User: The target is an HTH-type transcriptional regulator Rgg C-terminal domain-containing protein from Lactobacillaceae.

Target sequence: MRGWSFVIAKHNDFYTHILGALDLVISQLKSQPYNLSDNALYTYLIQAFSWTDYEFKFFQLILPALSPAELEPFLAKIERNLAKFGNATPYNQKSCNLICDIIFYFIQHQNYVNASHYLTLLENYDLTENLVYEKLLFTFFTNLKKLLLHQPANTWRRPLSKCIATAKFLDMPNLAEKFEQTILQITN

Starting minibinder: MPKKWNVKVFKTKSGLPGLSISSEDNYDPITFDPDGDDIEPSEDFESETNEEALEAFEKAKKKLLA

In silico complex, binder last:
């Protein structure tokens, strides 16, 4: 009964939410402004008090399309709802993955205060050895913070180079490029 | 900024369309399954550039509306 009732209720709005998400992603790729008040997914996410896997997946998908002002109303909601899952499997990996996307978002928007805040939140999660991707990102962010704090170069330069080299070694060239571009953004 | 996307439109056991989206810098695809059932692959739309990614998402949107 529990799973079926939940699926039936979401079925009525599900495709409206999918199309809303795709419209946002498409508008972001076109670099075109989009009136979020007309987007059913954005309206739904703003109004939903309790978030489950459903809401988090949609949020993660549309996050790159949100401006800082459009993101701001979600922050307390995101943190409150993430706290409900803690380190519980299977949510631990998904929570860590989302937090990494949020950290990258704030770095991209030069909001290093919030990037650092979400890095601190990530420290509360159990990064077990099977979470290789999230562990690599955590190492990258930790050493990037040292650079942002103007610590001596010998404390962060080699670890950051190792993160890039590790991504290349694992045949993850897009991640390696993302690491390189992030460092360039901060140092230029 | 090149980004390789993979956009999959699939069909659930009940015949409803679903969507799975991933990129090469994120190993875990985001899947929208209306029934929560097993996923059968149907169509993949890969991209190497922002222009190709736009086309892939437009094609996925068209398939979901069909």
């Amino acid at each position: 009964m529990r799973g079926w009732s939940f699926v039936i209720a979401k079925h009525n709005d599900f495709y409206t939410h999918i199309l809303g998400a795709l419209d946002l992603v498409i508008s972001q790729l076109k670099s075109q402004p989009y009136n979020l008040s007309d987007n059913a997914l954005y309206t739904y996410l703003i109004q939903a008090f309790s978030w489950t896997d459903y809401e988090f997946k949609f949020f993660q998908l549309i996050l790159p399309a949100l401006s800082p002002a459009e993101l701001e109303p979600f922050l307390a909601k995101i943190e409150r709802n993430l706290a409900k899952f803690g380190n519980a499997t299977p949510y631990n990996q998904k929570s860590c993955n989302l937090i990494c996307d949020i950290i990258f978002y704030f770095i991209q928007h030069q909001n290093y205060v919030n990037a650092s805040h979400y890095l601190t939140l990530l420290e509360n999660y159990d990064l077990t050895e099977n979470l290789v991707y999230e562990k690599l990102l955590f190492t990258f962010f930790t050493n990037l913070k040292k650079l942002l704090l103007h610590q001596p170069a010998n404390t962060w330069r080699r670890p950051l180079s190792k993160c890039i080299a590790t991504a290349k070694f694992l045949d993850m060239p897009n991640l390696a490029e993302k690491f390189e571009q992030t460092i360039l953004q901060i140092t230029n | 900024m090149p980004k390789k996307w993979n956009v999959k439109v699939f069909k659930t056991k009940s015949g409803l369309p679903g969507l799975s989206i991933s990129s090469e810098d994120n190993y875990d695809p985001i899947t929208f399954d209306p029934d929560g059932d097993d996923i059968e692959p149907s169509e993949d739309f890969e991209s190497e550039t922002n222009e190709e990614a736009l086309e892939a998402f437009e094609k996925a949107k068209k398939k979901l509306l069909a």

All structures and outcomes here come from a prediction model, so real binding may differ.

What does the binder mutation D35S do?

Advisor: D35 sits in a binder loop with no steady target contact. The mutation is predicted to be harmless, and the starting design remains the parent sequence, the best so far. Serine makes no steady contact either, which probably explains the unchanged result.

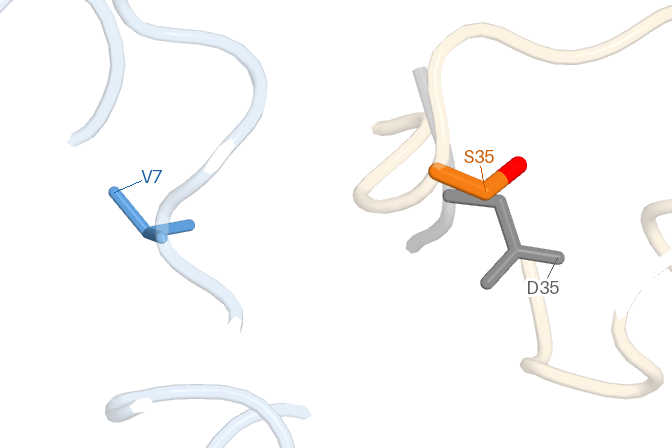
D35S is shown near target V7, with the old side chain gray, the new one orange and the target blue. Here and below, any dashes link polar atoms that lie close in one sampled model; some don't hold up in repeat predictions, and the text doesn't count them.

User: What about I30D?

Advisor: I30, on the binder's third strand, rests against target K57, Q60 and L61. The modelled interface deteriorates sharply, and the mutation is dropped. The binder can no longer be placed reliably, plausibly because a charged group replaces a hydrophobic contact.

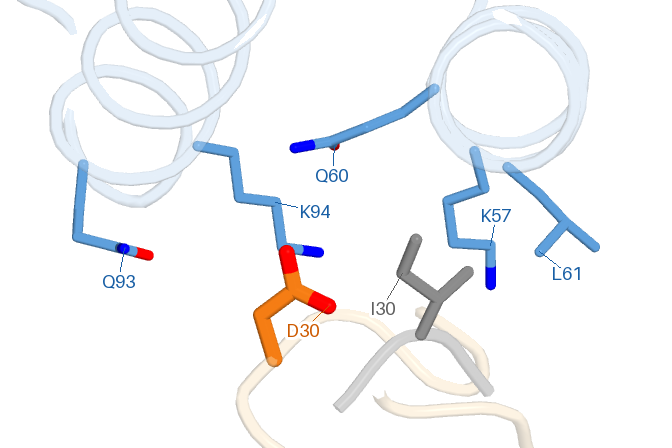
I30D is overlaid on the parent pose beside target K57, Q60 and L61.

User: And D35F with N50F?

Advisor: Binder D35 has no regular partner, while N50, in the helix, just grazes target L29. Predicted affinity is much lower, so neither mutation is kept. No dependable pose emerges, and the sparse original contacts do not explain the loss.

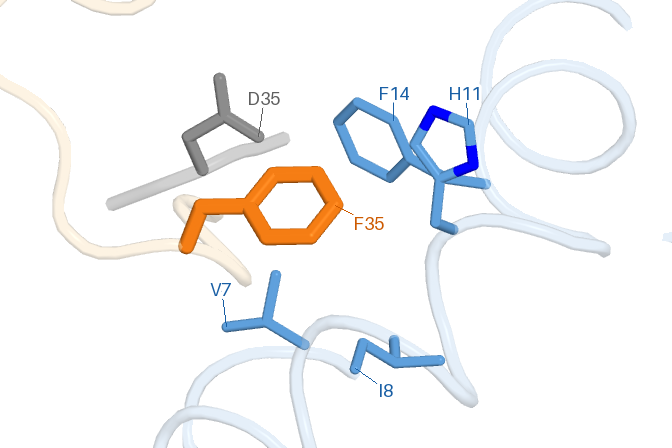
D35F is overlaid on the parent pose near target V7, I8, H11 and F14.

User: How does a candidate with K4Q, E24S, D25Y and F57D fare?

Advisor: In the binder's loops, K4 brushes target N174, E24 lies against it, and D25 forms a salt bridge with target K178. On the helix, F57 covers target L22, V25, I26 and L29. This set is predicted to be very harmful and is discarded. Its placement is uncertain. Aspartate facing that hydrophobic patch is a reasonable suspect, but its effect is not isolated.

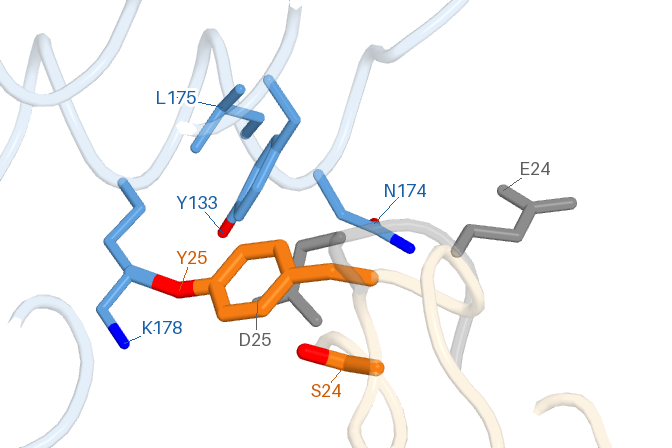
D25Y and E24S appear with target Y133, N174, L175 and K178.

User: What happens with I21V, L54T, F57Y and L64F?

Advisor: I21, on the binder's second strand, touches target L61. Along the helix, L54 meets target I26, L29 and K30, F57 covers the adjoining patch, and L64 skims target I18 and L22. Predicted affinity is far lower, and the parent sequence stands. There is no trustworthy pose to inspect, though reshaping so many hydrophobic contacts together may spoil the fit.

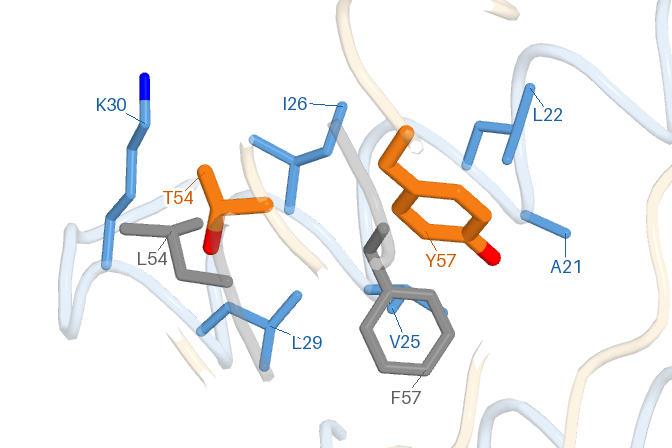
F57Y and L54T are shown with target L22, V25, I26, L29 and K30.

User: What about L16V and Y27K?

Advisor: Both are binder loop positions. L16 lightly touches target H11 and Y15, while Y27 hydrogen-bonds to target Q93 and leans on Y133 and E134. Predicted affinity is about the same, and the pair is not adopted. Neither new residue holds a steady contact. Binder L19 gains target I18, and L64 replaces P17 in making a backbone hydrogen bond with target Y15, which may offset the losses.

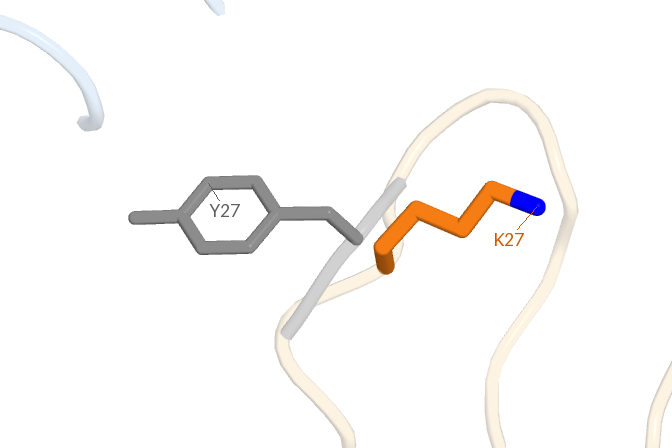
Y27K is shown with the old binder overlaid on the new pose and no target residue near enough to draw.

User: And P2H, E24L, F32Q and P34E together?

Advisor: In the binder's loops, P2 has no steady contact, E24 meets target N174, and P34 meets target F14 and Y15. F32, on the third strand, nestles among target F14, I18, K57, F58 and L61. The modelled interface deteriorates, so the candidate is set aside. Its pose is unreliable, but glutamine and glutamate probably suit this largely nonpolar surface poorly.

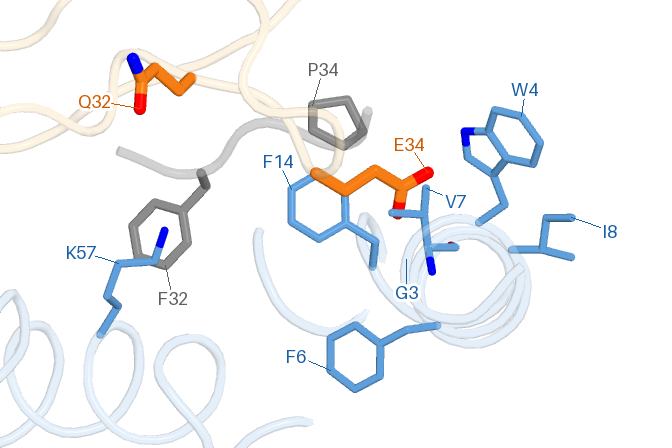
P34E and F32Q are overlaid on the parent pose near target F6, I8, F14 and K57.

User: What do Y27F and F57A do?

Advisor: Binder Y27 contacts target Q93, Y133 and E134, and F57 spans target L22, V25, I26 and L29. The pair is predicted to be harmless, leaving the parent sequence in place. F27 retains only target Y133, and A57 only I26. The binder shifts, however, bringing its W5 onto target V25 and Q28 and its K3 onto target P64, which may compensate.

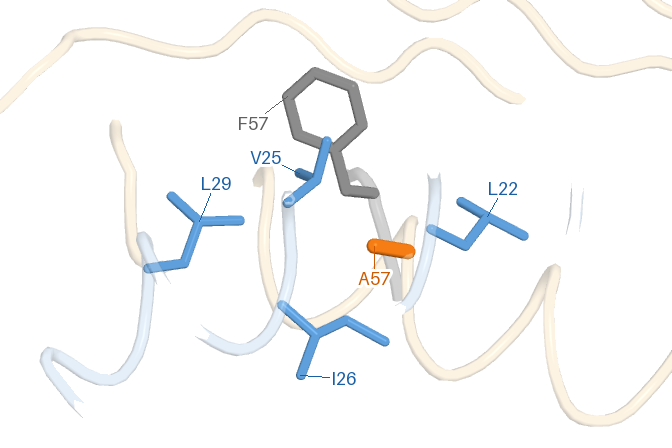
F57A is shown facing target L22, V25, I26 and L29.

User: What about E24D alone?

Advisor: Binder loop residue E24 lies against target N174. Shortening it is predicted to be helpful, and E24D enters the parent sequence. D24 itself only grazes target K178, but binder N26 now hydrogen-bonds to target D101 and takes over from Y27 against target Y133. Binder M1 also reaches target P64. The benefit seems to come from a rearranged loop, since the charge is unchanged.

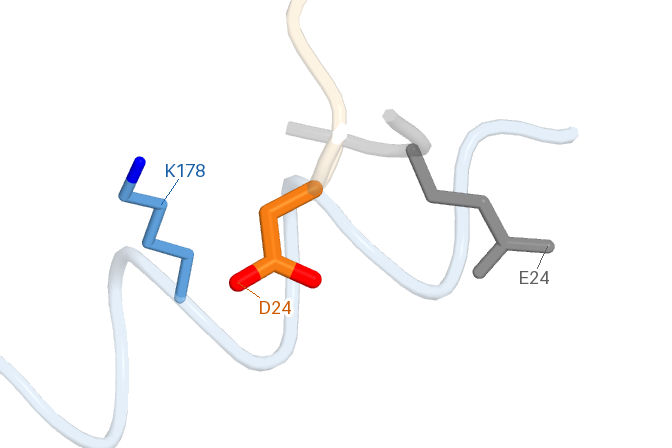
E24D is shown near target K178, with the old binder overlaid on the new pose.

User: How do Y27R and F32I compare with that parent sequence?

Advisor: Binder Y27 now rests on target M172, and F32 occupies the patch around target F14. Predicted affinity is lower, and the pair is not kept. In a shifted pose, R27 has no steady partner, while I32 keeps target F14, K57 and F58 but loses I18 and L61. Binder M1 loses contacts too. Reduced packing is a likely cause, though either mutation could be responsible.

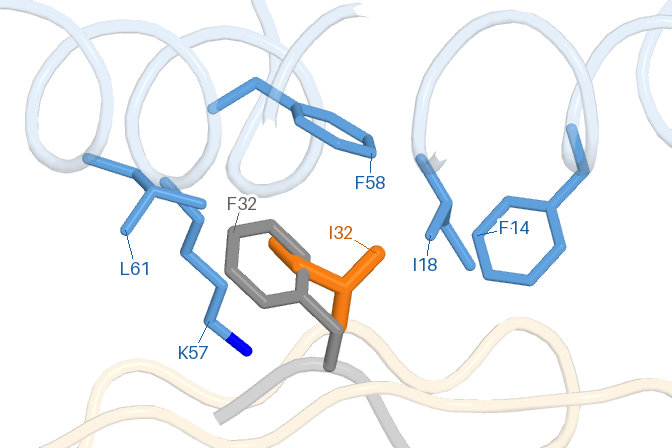
F32I appears among target F14, I18, K57, F58 and L61.

User: And L16P with I21K?

Advisor: Binder L16 touches target H11, and I21 touches target L61. The modelled interface deteriorates badly, so both mutations are dropped. No convincing pose is found. Lysine may put a charge against a nonpolar surface, or proline may distort the loop.

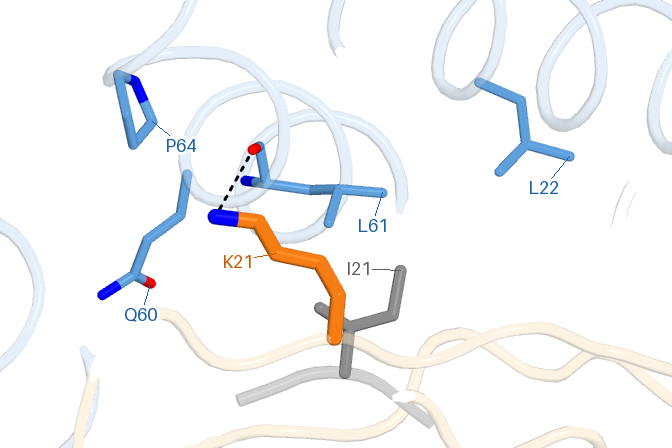
I21K is shown with target L22, Q60, L61 and P64.

User: What comes of K4R, L19F, D35P and A53L?

Advisor: Binder K4 hydrogen-bonds to target N174, second-strand L19 meets target L22, D35 has no steady contact, and helical A53 meets target L29. Together the mutations are predicted to be very harmful, and none is retained. R4 only brushes N174, P35 stays free, and L53 keeps L29. F19 reaches target F14, I18 and L22, yet the binder moves and its N26 loses a hydrogen bond to target N97. The added bulk may displace contacts elsewhere.

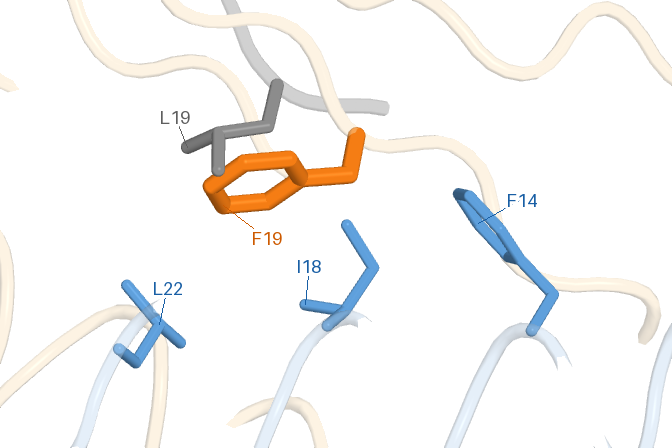
L19F is shown beside target F14, I18 and L22.

User: What about W5Y, N26D, Y27F and K62E?

Advisor: W5, on the binder's first strand, skims target L61. N26 hydrogen-bonds to target N97 and D101, Y27 rests on target M172, and helical K62 has no steady partner. Predicted affinity is much lower, and the parent sequence stays. The pose shifts, with Y5 grazing target V25, F27 meeting target Q93 and E62 unengaged. D26 lacks the asparagine's hydrogen bonds, and repulsion from target D101 may contribute.

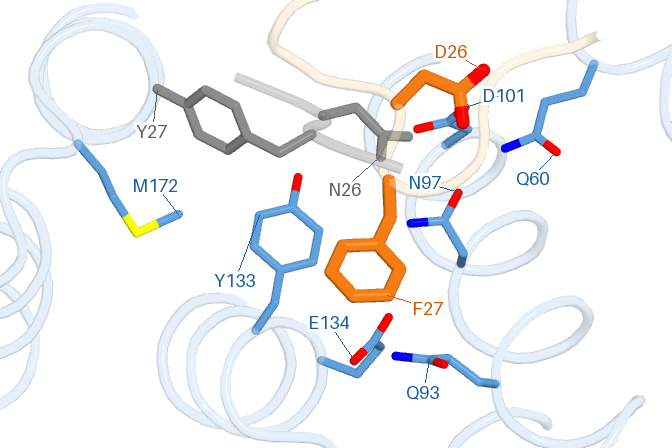
N26D and Y27F appear with target Q93, N97, D101, Y133 and M172.

User: And a candidate carrying F32I, F57A, L64Y and L65E?

Advisor: Binder F32 and F57 cover the patches around target F14 and I26, respectively. Near the helix end, L64 skims target I18 and L22, and L65 touches target L19. The modelled interface improves, and all four mutations join the parent sequence.

Y64 lies against target Y15, I18 and L19, and E65 still touches target L19. I32 holds target F14, I18 and L61, while A57 holds I26. The binder shifts, its W5 reaching target V25 and its K3 hydrogen-bonding to the backbone of target P64. The tyrosine's broad face and the smaller side chains may jointly allow a closer fit, but no single mutation can be credited.

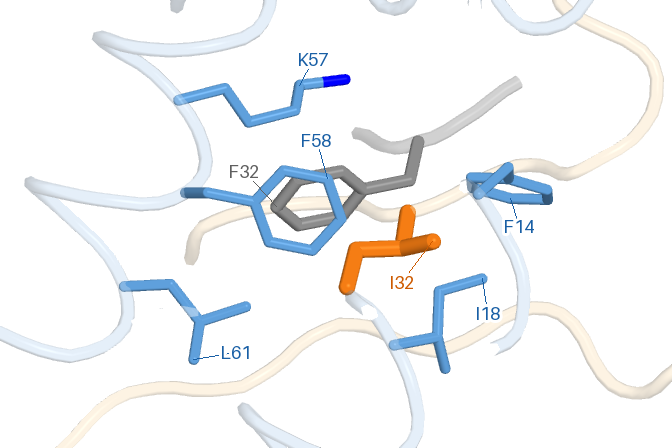
F32I is shown against target F14, I18, K57, F58 and L61.

User: What do I21V and S23N do from there?

Advisor: On the binder's second strand, I21 now lightly touches target L22, V25 and L61, and S23 sits against target P64. The pair is predicted to be strongly harmful and is rejected. V21 meets target V25, but N23 has no steady contact, and binder K3 and W5 stop packing against P64. Loosening around that proline may explain the result.

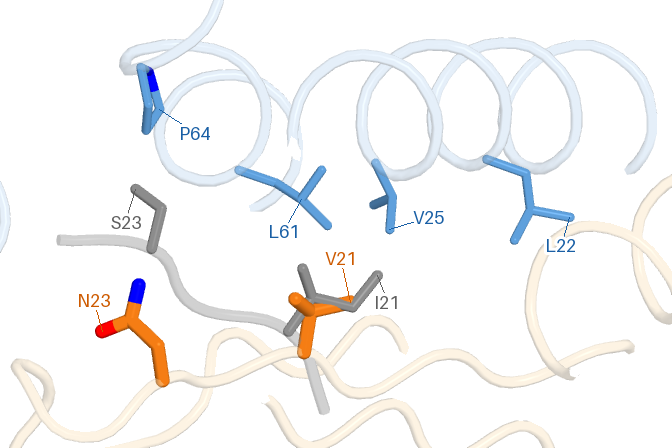
I21V and S23N appear with target L22, V25, L61 and P64.

User: What about Y27R by itself?

Advisor: In this parent sequence, Y27 is tucked among target Y133, M172, N174 and L175. With arginine, predicted affinity is far lower, so tyrosine stays. R27 keeps only Y133, and binder T31 loses its backbone hydrogen bond to target K57. Lysine is tolerated here in an earlier candidate, so the ring probably matters more once it occupies this site.

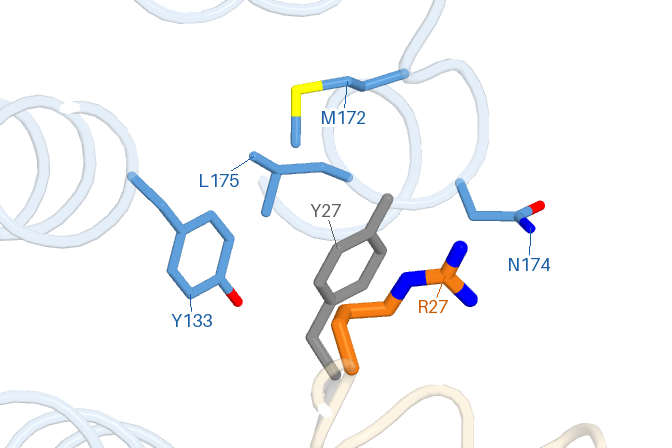
Y27R is shown with target Y133, M172, N174 and L175.

User: And L19Y?

Advisor: Binder L19 rests against target L22. The modelled interface deteriorates severely, and leucine is retained. Y19 finds no steady contact, and the binder shifts, costing its K3 and W5 interactions with target P64. As the candidate containing L19F also suggests, an aromatic ring may be too bulky here.

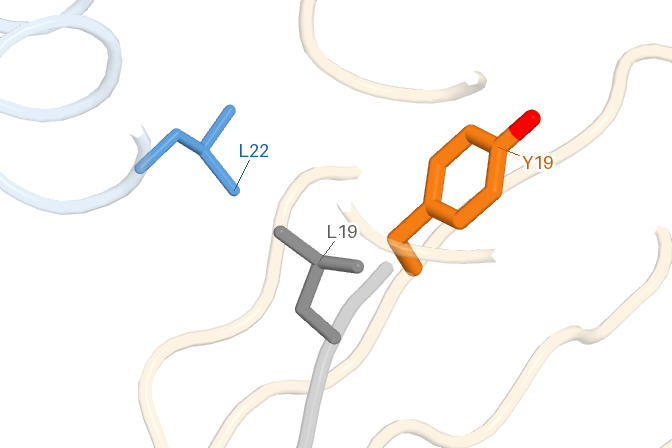
L19Y is shown near target L22.

User: How about D25Y with A66S?

Advisor: Binder D25 touches target P64, hydrogen-bonds to Q108 and makes a backbone hydrogen bond with K178. A66, at the binder's end, has no steady contact. Predicted affinity is higher, and both mutations are carried forward. Y25 lies against target P64, Y105, Q108 and H109 and hydrogen-bonds to H109, while S66 remains unengaged. The tyrosine is therefore the likelier contributor, although it is not tested alone. The poor earlier candidate containing D25Y has a different parent sequence and other mutations, including F57D.

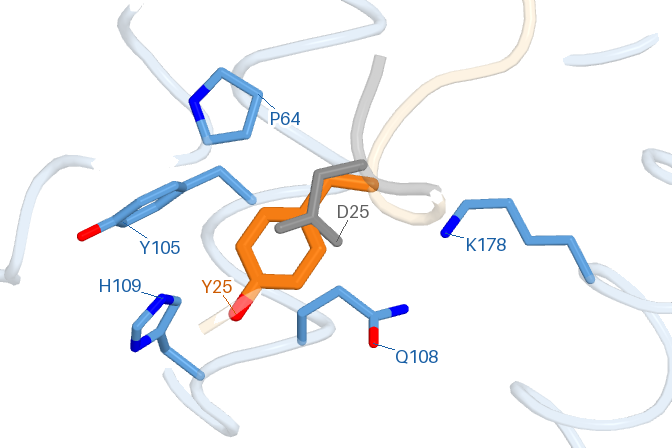
D25Y appears with target P64, Y105, Q108, H109 and K178.

User: Which design is best overall, and what does this target want from a binder?

Advisor: The best carries E24D, D25Y, F32I, F57A, L64Y, L65E and A66S. Its interface is confidently modelled, and its predicted affinity is far higher than the starting design's.

Final sequence: MPKKWNVKVFKTKSGLPGLSISSDYNYDPITIDPDGDDIEPSEDFESETNEEALEAAEKAKKKYES

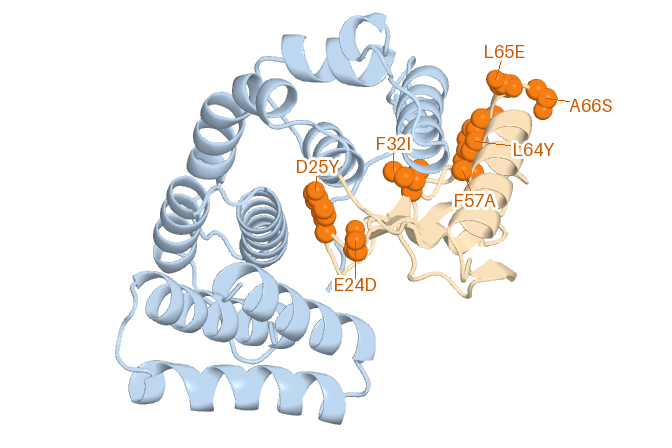
The whole final complex is shown with the target pale blue, the binder pale orange and side chains that differ from the start as orange spheres.

The predictions favor hydrophobic strand residues, with binder L19 against target I18 and L22, and I30 and I32 on the surface formed by target F14, K57, F58 and L61. Binder T31 adds a backbone hydrogen bond to K57.

Aromatic binder residues extend this core. W5 lies between target V25 and P64, Y25 against target Y105 and H109, Y27 against target Y133 and M172, and Y64 against target Y15 and I18. Aspartate is preferred to glutamate at binder position 24. On the binder helix, A53, L54 and a small A57 cover target I26 and L29, while E58 and K61 form salt bridges with target K30 and D23.

The predictions disfavor aspartate at binder position 30, aromatic bulk at 19, and arginine at 27 once the tyrosine is seated. Combined mutations also argue, less directly, for keeping I21 and avoiding polar or charged replacements at 32 and 57. Because the modelled pose moves as the sequence changes, each preference is best judged against the current parent sequence.